Q: A tyrosine sits amid lysines and arginines on a helix of the CRISPR-associated endonuclease Cas2. How does this antibody Fv meet it?

Target: MIERTYILAYDIPTNERYFKKRINLLLKRIGARMIQRSLWASDDLEELIRIASLIKEIGGKARVLEEKFVF

Starting Fv: VH: EVQLVESGGGLVQPGGSLRLSCAASGFTFSIYGMNWVRQAPGKGLEWVGEIYLLDGDVTTHYAESVKGRFTISRDDSKNSLYLQMNSLKTEDTAVYYCAREGFEEDDDDPYLAGLDPWGQGTTVTVSS VL: DIVMTQTPLSLSVTPGQPASISCKSSQSVSQFAYDKALNWVLQKPGQSPQRLIYEISNRASGVPDRFSGSGSGTDFTLKISRVEAEDVGVYYCMQNRSTDTFGQGTKLEIK

Predicted structure:
């Protein structure tokens, strides 16, 4: 079985403090792991895409990528 | 029982420093954002600042009136919130409350649920 | 900062009568579905503040259903359908969208 890890990368405007807090709560609830600031890993592609869509709705930027190790 | 207890208030001269503490009990302190709010005598509530975890980092924000003079910190191993106040002014005279930022996890997504609970407050008087 | 303006600043009400408090923000605090950054706080005489309503219209635990919140964008209202003696105190709206700011407060008294 091949397990795939996906990465949510986002940029939310600094004045969207309330929204940032809600996104953080949502990422924690799905068990996502923070790799670095605004970069979260999860096996749950569907939820990462939904979160990315919410971020885009408020004028932020978001991408969902597939993790591949090169080293 | 969820409880917040402030301490460390007192009389201090302008230009002095004071450190307030807020002891938390009855909940998992480390997962909640924490706030300081003050109330000058006979006046309304004024937010001072917050400390919370965002993207794995401890994040602070301050009201413009205290930025650069006040520092919020926390020690999760001691269930404690702190407010370091430097360069105090007479305008900083107030009752200082700590308050927890709540959240709800019913239904689909978690939400922020206002400030609850509030402590009983500790009084800071800045006077010559 | 987002300025919160409450009206009236003082309100005297006969028991059993309704009361209404307006809160207006200088910028929208409710623009998107996930944007409900408006709260109400009550401070009874001699007490610490207490949560009343969060996310515009959700009553905190233990808050009677005679309290209701409504509004969107920049205009919000707290209503008490039948004022009781225990409702005396100062009511604050608070936005927490960017930084937290409070309205000036509305003092509710019994006639």
């Amino acid at each position: 079985m091949i397990e795939r890890t996906y990465i949510l990368a986002y940029d939310i405007p600094t004045n969207e403090r309330y929204f940032k807090k809600r996104i953080n709560l949502l990422l924690k609830r799905i068990g996502a792991r923070m790799i670095q600031r605004s970069l979260w890993a999860s096996d749950d592609l569907e939820e990462l895409i939904r979160i990315a869509s919410l971020i885009k709705e408020i004028g932020g930027k978001a991408r969902v990528l597939e993790e591949k190790f090169v080293f | 029982e969820v409880q917040l207890v402030e301490s460390g208030g007192g009389l201090v001269q302008p230009g002095g420093s004071l450190r307030l503490s807020c002891a938390a009990s009855g909940f998992t302190f480390s997962i909640y954002g924490m706030n300081w709010v003050r109330q000058a005598p006979g006046k309304g509530l004024e937010w001072v600042g917050e400390i919370y975890l965002l993207d794995g980092d401890v994040t602070t924000h301050y009201a413009e009136s205290v930025k650069g003079r006040f520092t919020i910190s926390r020690d999760d191993s001691k269930n404690s919130l702190y407010l370091q106040m430097n360069s105090l002014k007479t305008e900083d005279t107030a009752v200082y409350y700590c308050a927890r930022e709540g959240f709800e996890e019913d239904d689909d997504d978690p939400y922020l649920a206002g400030l609850d609970p509030w402590g009983q407050g500790t009084t800071v008087t800045v006077s010559s | 900062d987002i300025v919160m303006t409450q009206t009236p600043l003082s309100l005297s009400v006969t028991p059993g009568q309704p009361a209404s408090i307006s809160c207006k923000s200088s910028q929208s605090v409710s623009q998107f579905a996930y944007d409900k950054a408006l709260n109400w706080v009550l401070q009874k005489p001699g007490q610490s503040p207490q949560r009343l309503i969060y996310e515009i219209s959700n009553r905190a635990s233990g808050v009677p259903d005679r309290f209701s919140g409504s509004g969107s964008g920049t205009d919000f209202t707290l209503k008490i359908s039948r004022v009781e003696a225990e409702d005396v105190g100062v009511y604050y709206c608070m936005q927490n969208r960017s930084t937290d700011t409070f309205g000036q407060g509305t003092k509710l008294e019994i006639k």

A: Both chains close around that residue, Tyr18, while acidic side chains pair with nearby Arg17, Lys21 and Arg22. Antibody residues carry H: or L: for the heavy or light chain, target residues have no prefix, and numbering is sequential along each chain. All structures and binding effects here are computed and would need confirming by experiment.

Q: What does H:Gly56Leu do in CDR-H2, where the glycine just grazes Met34?

A: It is expected to be a weaker binder, so the starting design remains the baseline. The variant has no reliable placement on the target. The loop may need glycine's small size or flexibility.

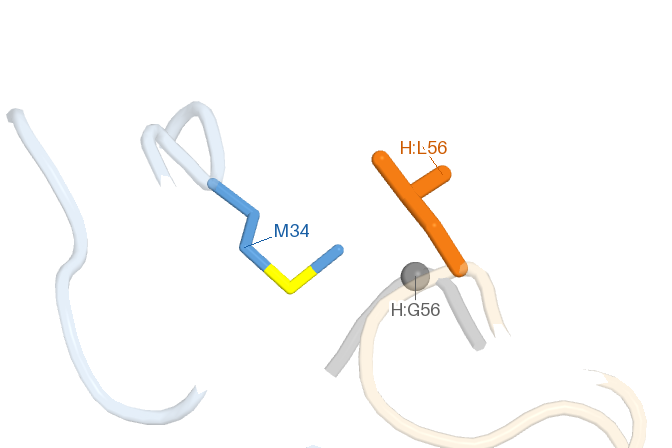
H:Gly56Leu near Met34, with the old side chain gray, the new one orange and target residues blue. The close-ups each come from a single predicted structure, whose polar contacts are dashed; the text counts only contacts that most of the models share.

Q: L:Phe32 in CDR-L1 rests against Ile58. What about L:Phe32Thr?

A: Predicted binding is about the same, and the baseline stays. Threonine finds no lasting contact, which suggests that the ring's packing contributes little.

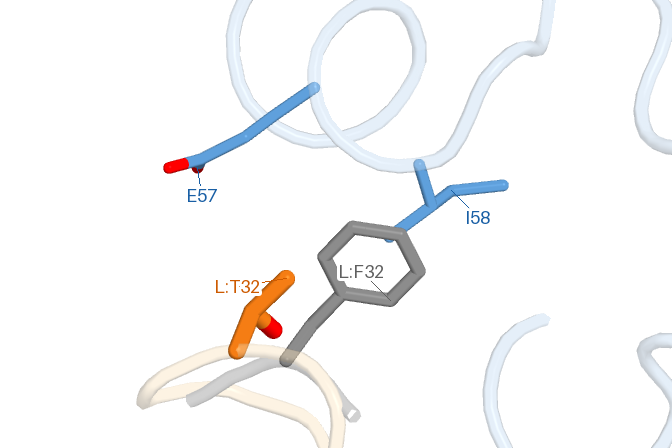
L:Phe32Thr with target Glu57 and Ile58.

Q: L:Asp100 in CDR-L3 forms a salt bridge with Arg17. How does L:Asp100Trp fare?

A: The calculation favors it, and it becomes the baseline. Tryptophan only brushes Lys21. Arg17 also loses its contacts with H:Glu50 and gains a hydrogen bond from framework residue H:His61, while H:Asp55 loses one to Ser38. The rearrangement around Arg17 may help, but the contacts do not clearly explain the gain.

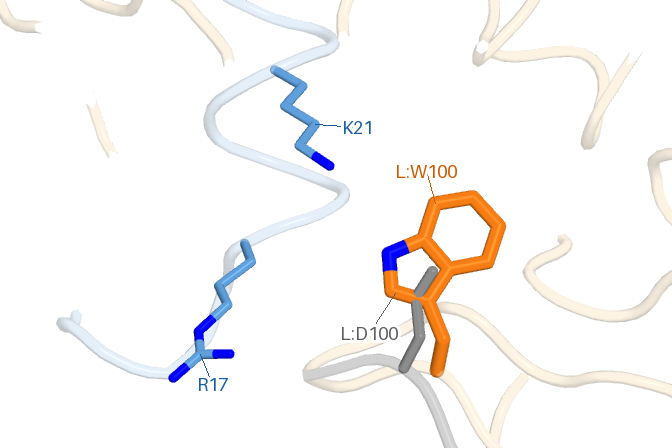
L:Asp100Trp with target Arg17 and Lys21.

Q: H:Asp109 in CDR-H3 pairs with Arg50. L:Tyr34 in CDR-L1 lies against Phe19 and Leu54, with a backbone hydrogen bond to Arg22. What follows from H:Asp109Glu + L:Tyr34His?

A: The pair is disfavored and set aside. Glutamate reaches both Arg22 and Arg50, while histidine keeps the Arg22 and Leu54 contacts but loses Phe19. Lost nonpolar packing may outweigh the added salt bridge, though the two effects cannot be separated.

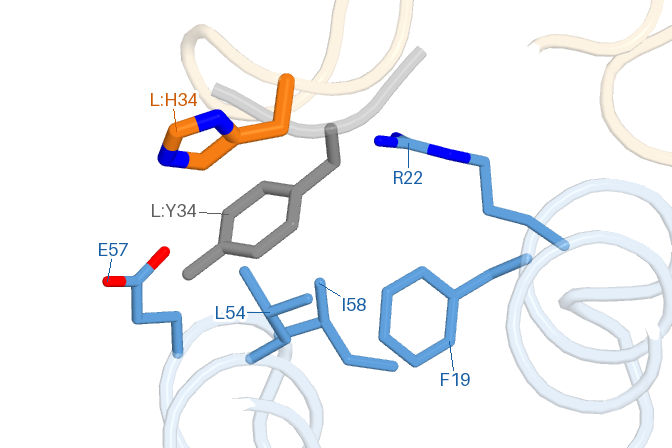
L:Tyr34His with target Phe19, Arg22, Leu54, Glu57 and Ile58.

Q: And H:Phe103Val, where the CDR-H3 ring leans on Leu25?

A: The calculation has no real preference, so phenylalanine stays. Valine still touches Leu25, and a smaller nonpolar group seems sufficient there.

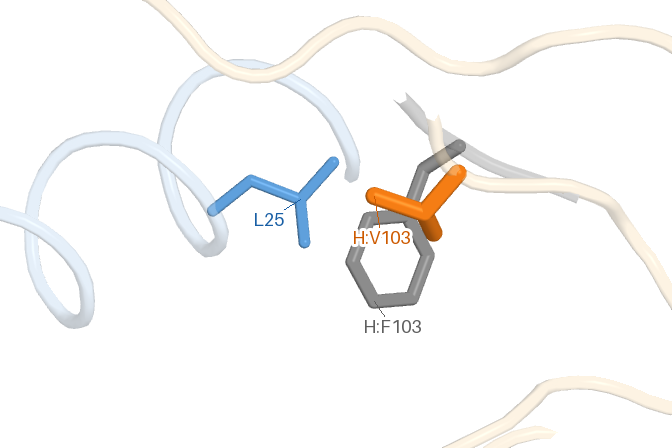
H:Phe103Val beside target Leu25.

Q: H:Leu112 in CDR-H3 nestles among Tyr18, Lys21 and Leu25. What happens with H:Leu112Thr?

A: A far weaker binder is expected, and leucine is kept. No dependable bound structure emerges. Threonine is shorter and more polar, so it probably fills this nonpolar space poorly.

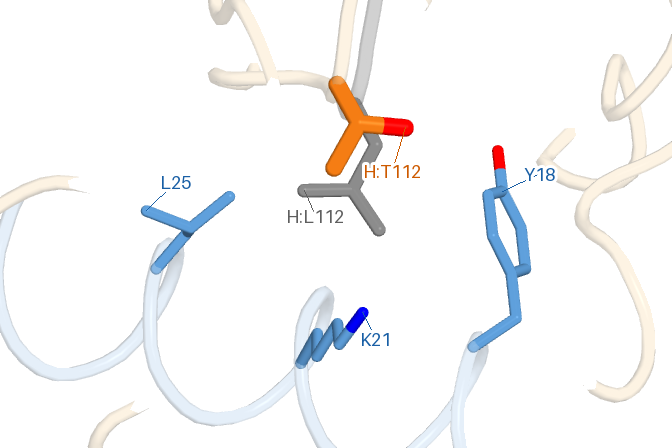
H:Leu112Thr among target Tyr18, Lys21 and Leu25.

Q: L:Arg97 in CDR-L3 has a salt bridge to Glu16 and a backbone-to-backbone hydrogen bond with Tyr18. What about L:Arg97Asp?

A: It is strongly disfavored, leaving the baseline as it is. The binding geometry becomes uncertain. Aspartate would face Glu16 with a like charge, plausibly turning attraction into repulsion.

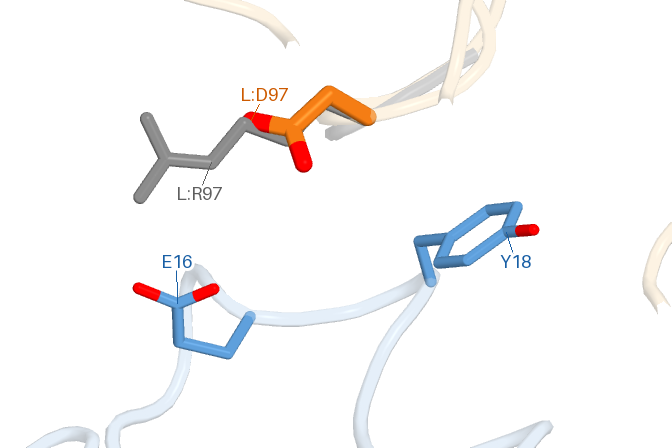
L:Arg97Asp overlaid on the baseline pose, with target Glu16 and Tyr18.

Q: Back at the leucine touching Tyr18, Lys21 and Leu25, how does H:Leu112Phe compare?

A: This too is expected to be a far weaker binder and is dropped. It cannot be placed with confidence. Since both a smaller polar residue and a larger aromatic one fare badly, the space probably calls for leucine's shape as well as its nonpolar character.

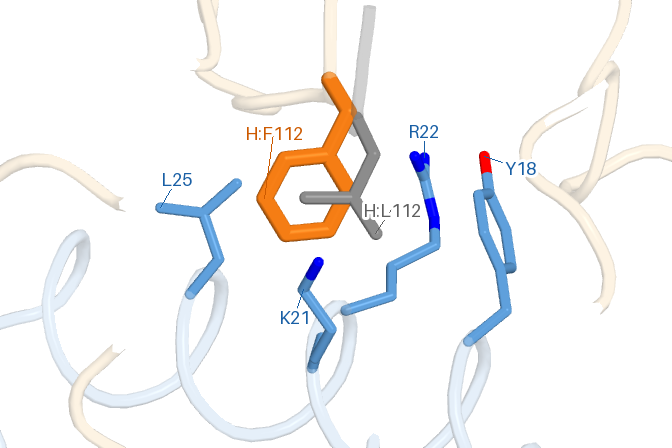
H:Leu112Phe among target Tyr18, Lys21, Arg22 and Leu25.

Q: Its neighbor H:Tyr111 lies along Arg22. What does H:Tyr111Asp do?

A: The calculation disfavors it, so tyrosine remains. Aspartate does form a salt bridge with Arg22. That may not repay the lost ring packing and the cost of adding charge to an already acidic loop.

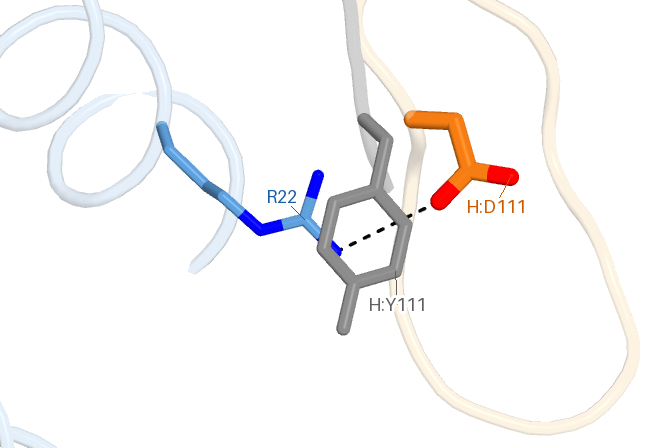
H:Tyr111Asp beside target Arg22.

Q: H:Glu50 in CDR-H2 pairs with Lys21. How does H:Glu50Arg come out?

A: It is expected to be a much weaker binder and is not kept. The antibody docks differently, with the new arginine against Arg29, hydrogen bonding to its backbone despite their like charges. Repulsion from Lys21 probably upsets the original arrangement.

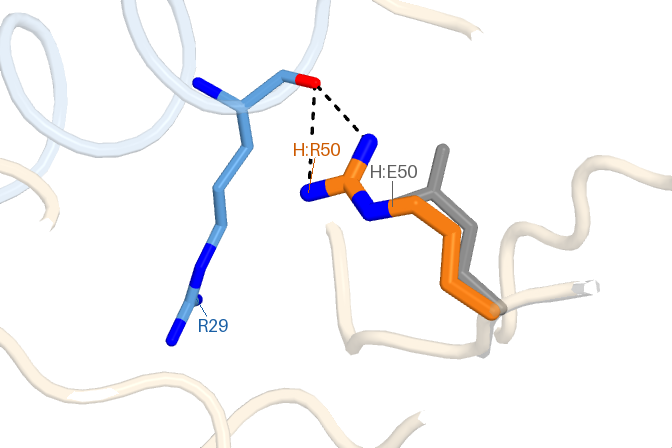
H:Glu50Arg near target Arg29, with the baseline antibody overlaid on the variant's pose.

Q: H:Asp55, also in CDR-H2, hydrogen bonds to Tyr10, Asn24 and Trp40 and touches Arg37. What about H:Asp55Glu?

A: A stronger binder is expected, and this substitution joins L:Asp100Trp in the baseline. Glutamate gives up Asn24 but keeps the other contacts, bonds to the Ser38 backbone and lies against Met34 and Trp40. Its extra methylene probably supplies reach and packing surface along the target's strands while preserving the charge.

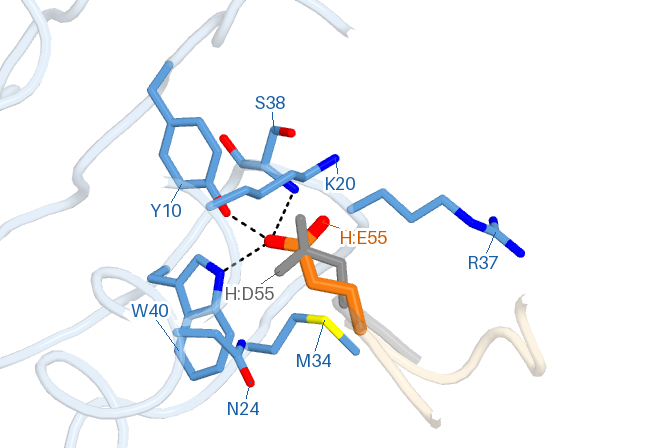
H:Asp55Glu with target Tyr10, Asn24, Met34, Arg37, Ser38 and Trp40.

Q: L:Gln31 in CDR-L1 has no consistent partner on the target. What comes of L:Gln31Lys?

A: It is neither favored nor disfavored, and glutamine stays. Lysine only skims Glu16, apparently too loosely for the opposite charges to matter.

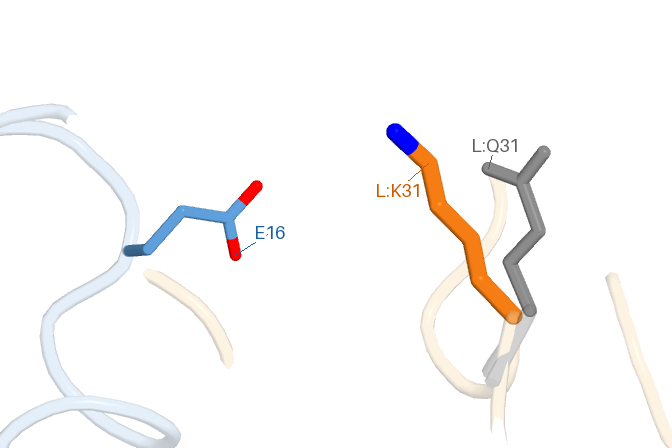
L:Gln31Lys near target Glu16.

Q: L:Asn96 in CDR-L3 sits against Tyr18. And L:Asn96Asp?

A: The calculation strongly disfavors it, so asparagine is retained. No trustworthy complex is predicted. The two side chains are similar in size, so the likely problem is a charge partly buried beside the tyrosine ring.

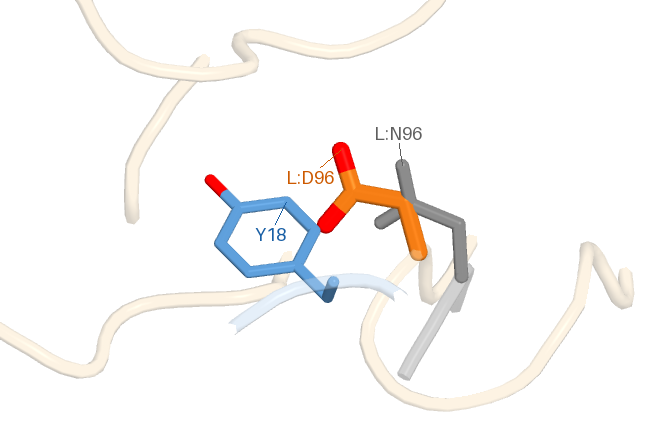
L:Asn96Asp overlaid on the baseline pose, beside target Tyr18.

Q: H:Pro110 in CDR-H3 contacts Leu25, Leu26 and Arg29, and its backbone hydrogen bonds to Arg22. What does H:Pro110Val change?

A: Expected binding holds level, and the baseline is unchanged. Valine makes the same contacts, so it seems an adequate stand-in. Nearby, H:Glu105 gains a salt bridge to Arg29 and H:Asp109 switches from Arg50 to Arg22, with no evident net benefit.

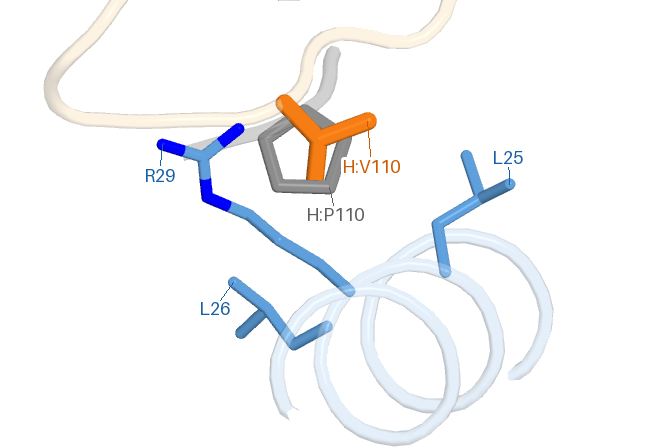
H:Pro110Val with target Leu25, Leu26 and Arg29.

Q: L:Asp35 in CDR-L1 touches Ile58. What if it changes along with that proline, in H:Pro110Val + L:Asp35Val?

A: This variant is favored, and both substitutions enter the baseline. H:Val110 again keeps proline's contacts, with the same salt bridge shifts, while L:Val35 settles against Tyr18 and Phe19. Because H:Pro110Val alone is neutral, the gain points to L:Asp35Val, at least in this pairing. A small nonpolar group probably suits those rings better than a carboxylate does.

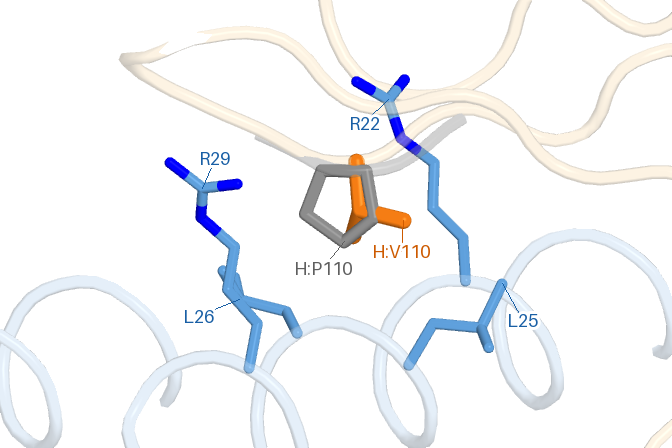
H:Pro110Val in the paired variant, with target Arg22, Leu25, Leu26 and Arg29.

Q: L:Tyr34 now touches Phe19, Arg22, Leu26 and Leu54. How does L:Tyr34Leu do?

A: It is expected to bind about equally well, and tyrosine stays. Leucine covers the same residues and adds a backbone hydrogen bond to Arg22, while H:Tyr111 loses its contact with that arginine. Nonpolar bulk seems to matter more here than an aromatic ring.

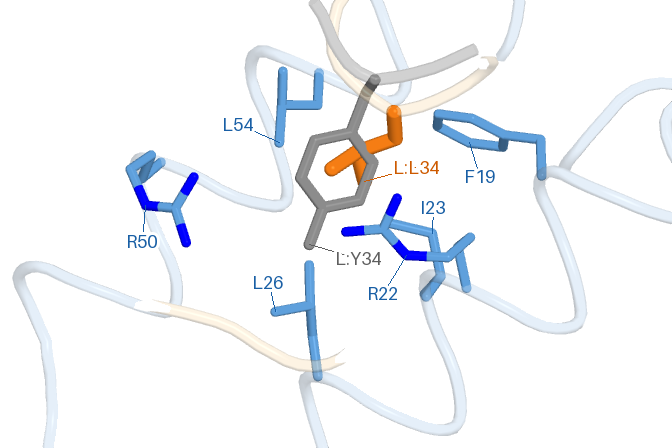
L:Tyr34Leu with target Phe19, Arg22, Ile23, Leu26, Arg50 and Leu54.

Q: With H:Glu50 paired to Lys21 and L:Val35 against Tyr18 and Phe19, what about H:Glu50Ile + L:Val35Trp?

A: The pair is heavily disfavored and is not carried forward. Its position on the target is unresolved. Isoleucine cannot form the salt bridge and tryptophan may crowd the rings, so either or both could be responsible.

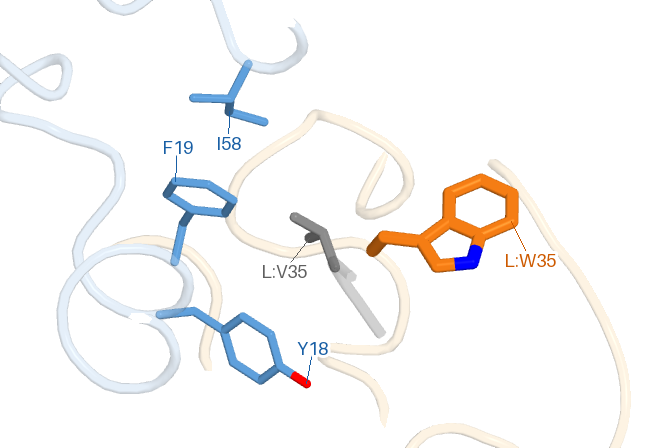
L:Val35Trp overlaid on the baseline pose, with target Tyr18, Phe19 and Ile58.

Q: Which design comes out best overall?

A: The one carrying H:Asp55Glu + H:Pro110Val + L:Asp35Val + L:Asp100Trp. It is expected to be a far stronger binder than the start, and its interface is predicted with confidence.

Its sequence: VH: EVQLVESGGGLVQPGGSLRLSCAASGFTFSIYGMNWVRQAPGKGLEWVGEIYLLEGDVTTHYAESVKGRFTISRDDSKNSLYLQMNSLKTEDTAVYYCAREGFEEDDDDVYLAGLDPWGQGTTVTVSS VL: DIVMTQTPLSLSVTPGQPASISCKSSQSVSQFAYVKALNWVLQKPGQSPQRLIYEISNRASGVPDRFSGSGSGTDFTLKISRVEAEDVGVYYCMQNRSTWTFGQGTKLEIK

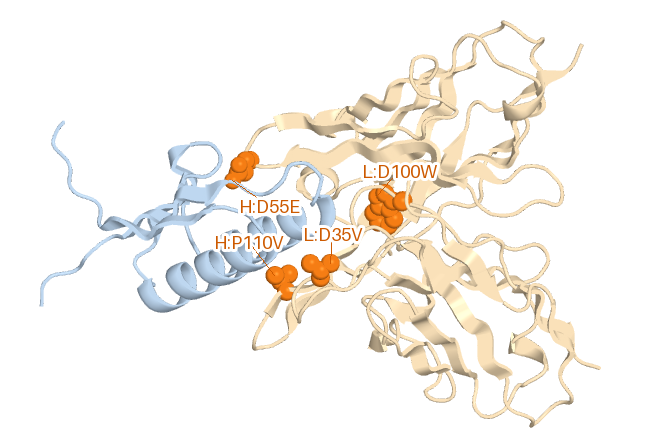
The whole final complex, with the target pale blue, the antibody pale orange and side chains that differ from the start as orange spheres.

Q: What does this target want from a binder?

A: The predictions favor closely fitted, uncharged side chains around Tyr18: H:Leu112, L:Asn96 and L:Val35, which also reaches Phe19. Around that core they favor matched charges, with H:Glu50 facing Lys21 and L:Arg97 facing Glu16. They prefer the longer acid H:Glu55 toward Tyr10 and Trp40, H:Gly56 beside it, and the ring of H:Tyr111 along Arg22. L:Trp100 is preferred to aspartate, for unclear reasons.

There is more latitude at H:103, H:110 and L:34, where the nonpolar alternatives perform alike, and at the peripheral L:31 and L:32. The predictions argue against reversing the matched charges, putting threonine or phenylalanine at H:112, or adding bulk at H:56. Although the site is rich in positive charge, they also disfavor aspartate at L:96 and H:111, where uncharged packing appears to serve better.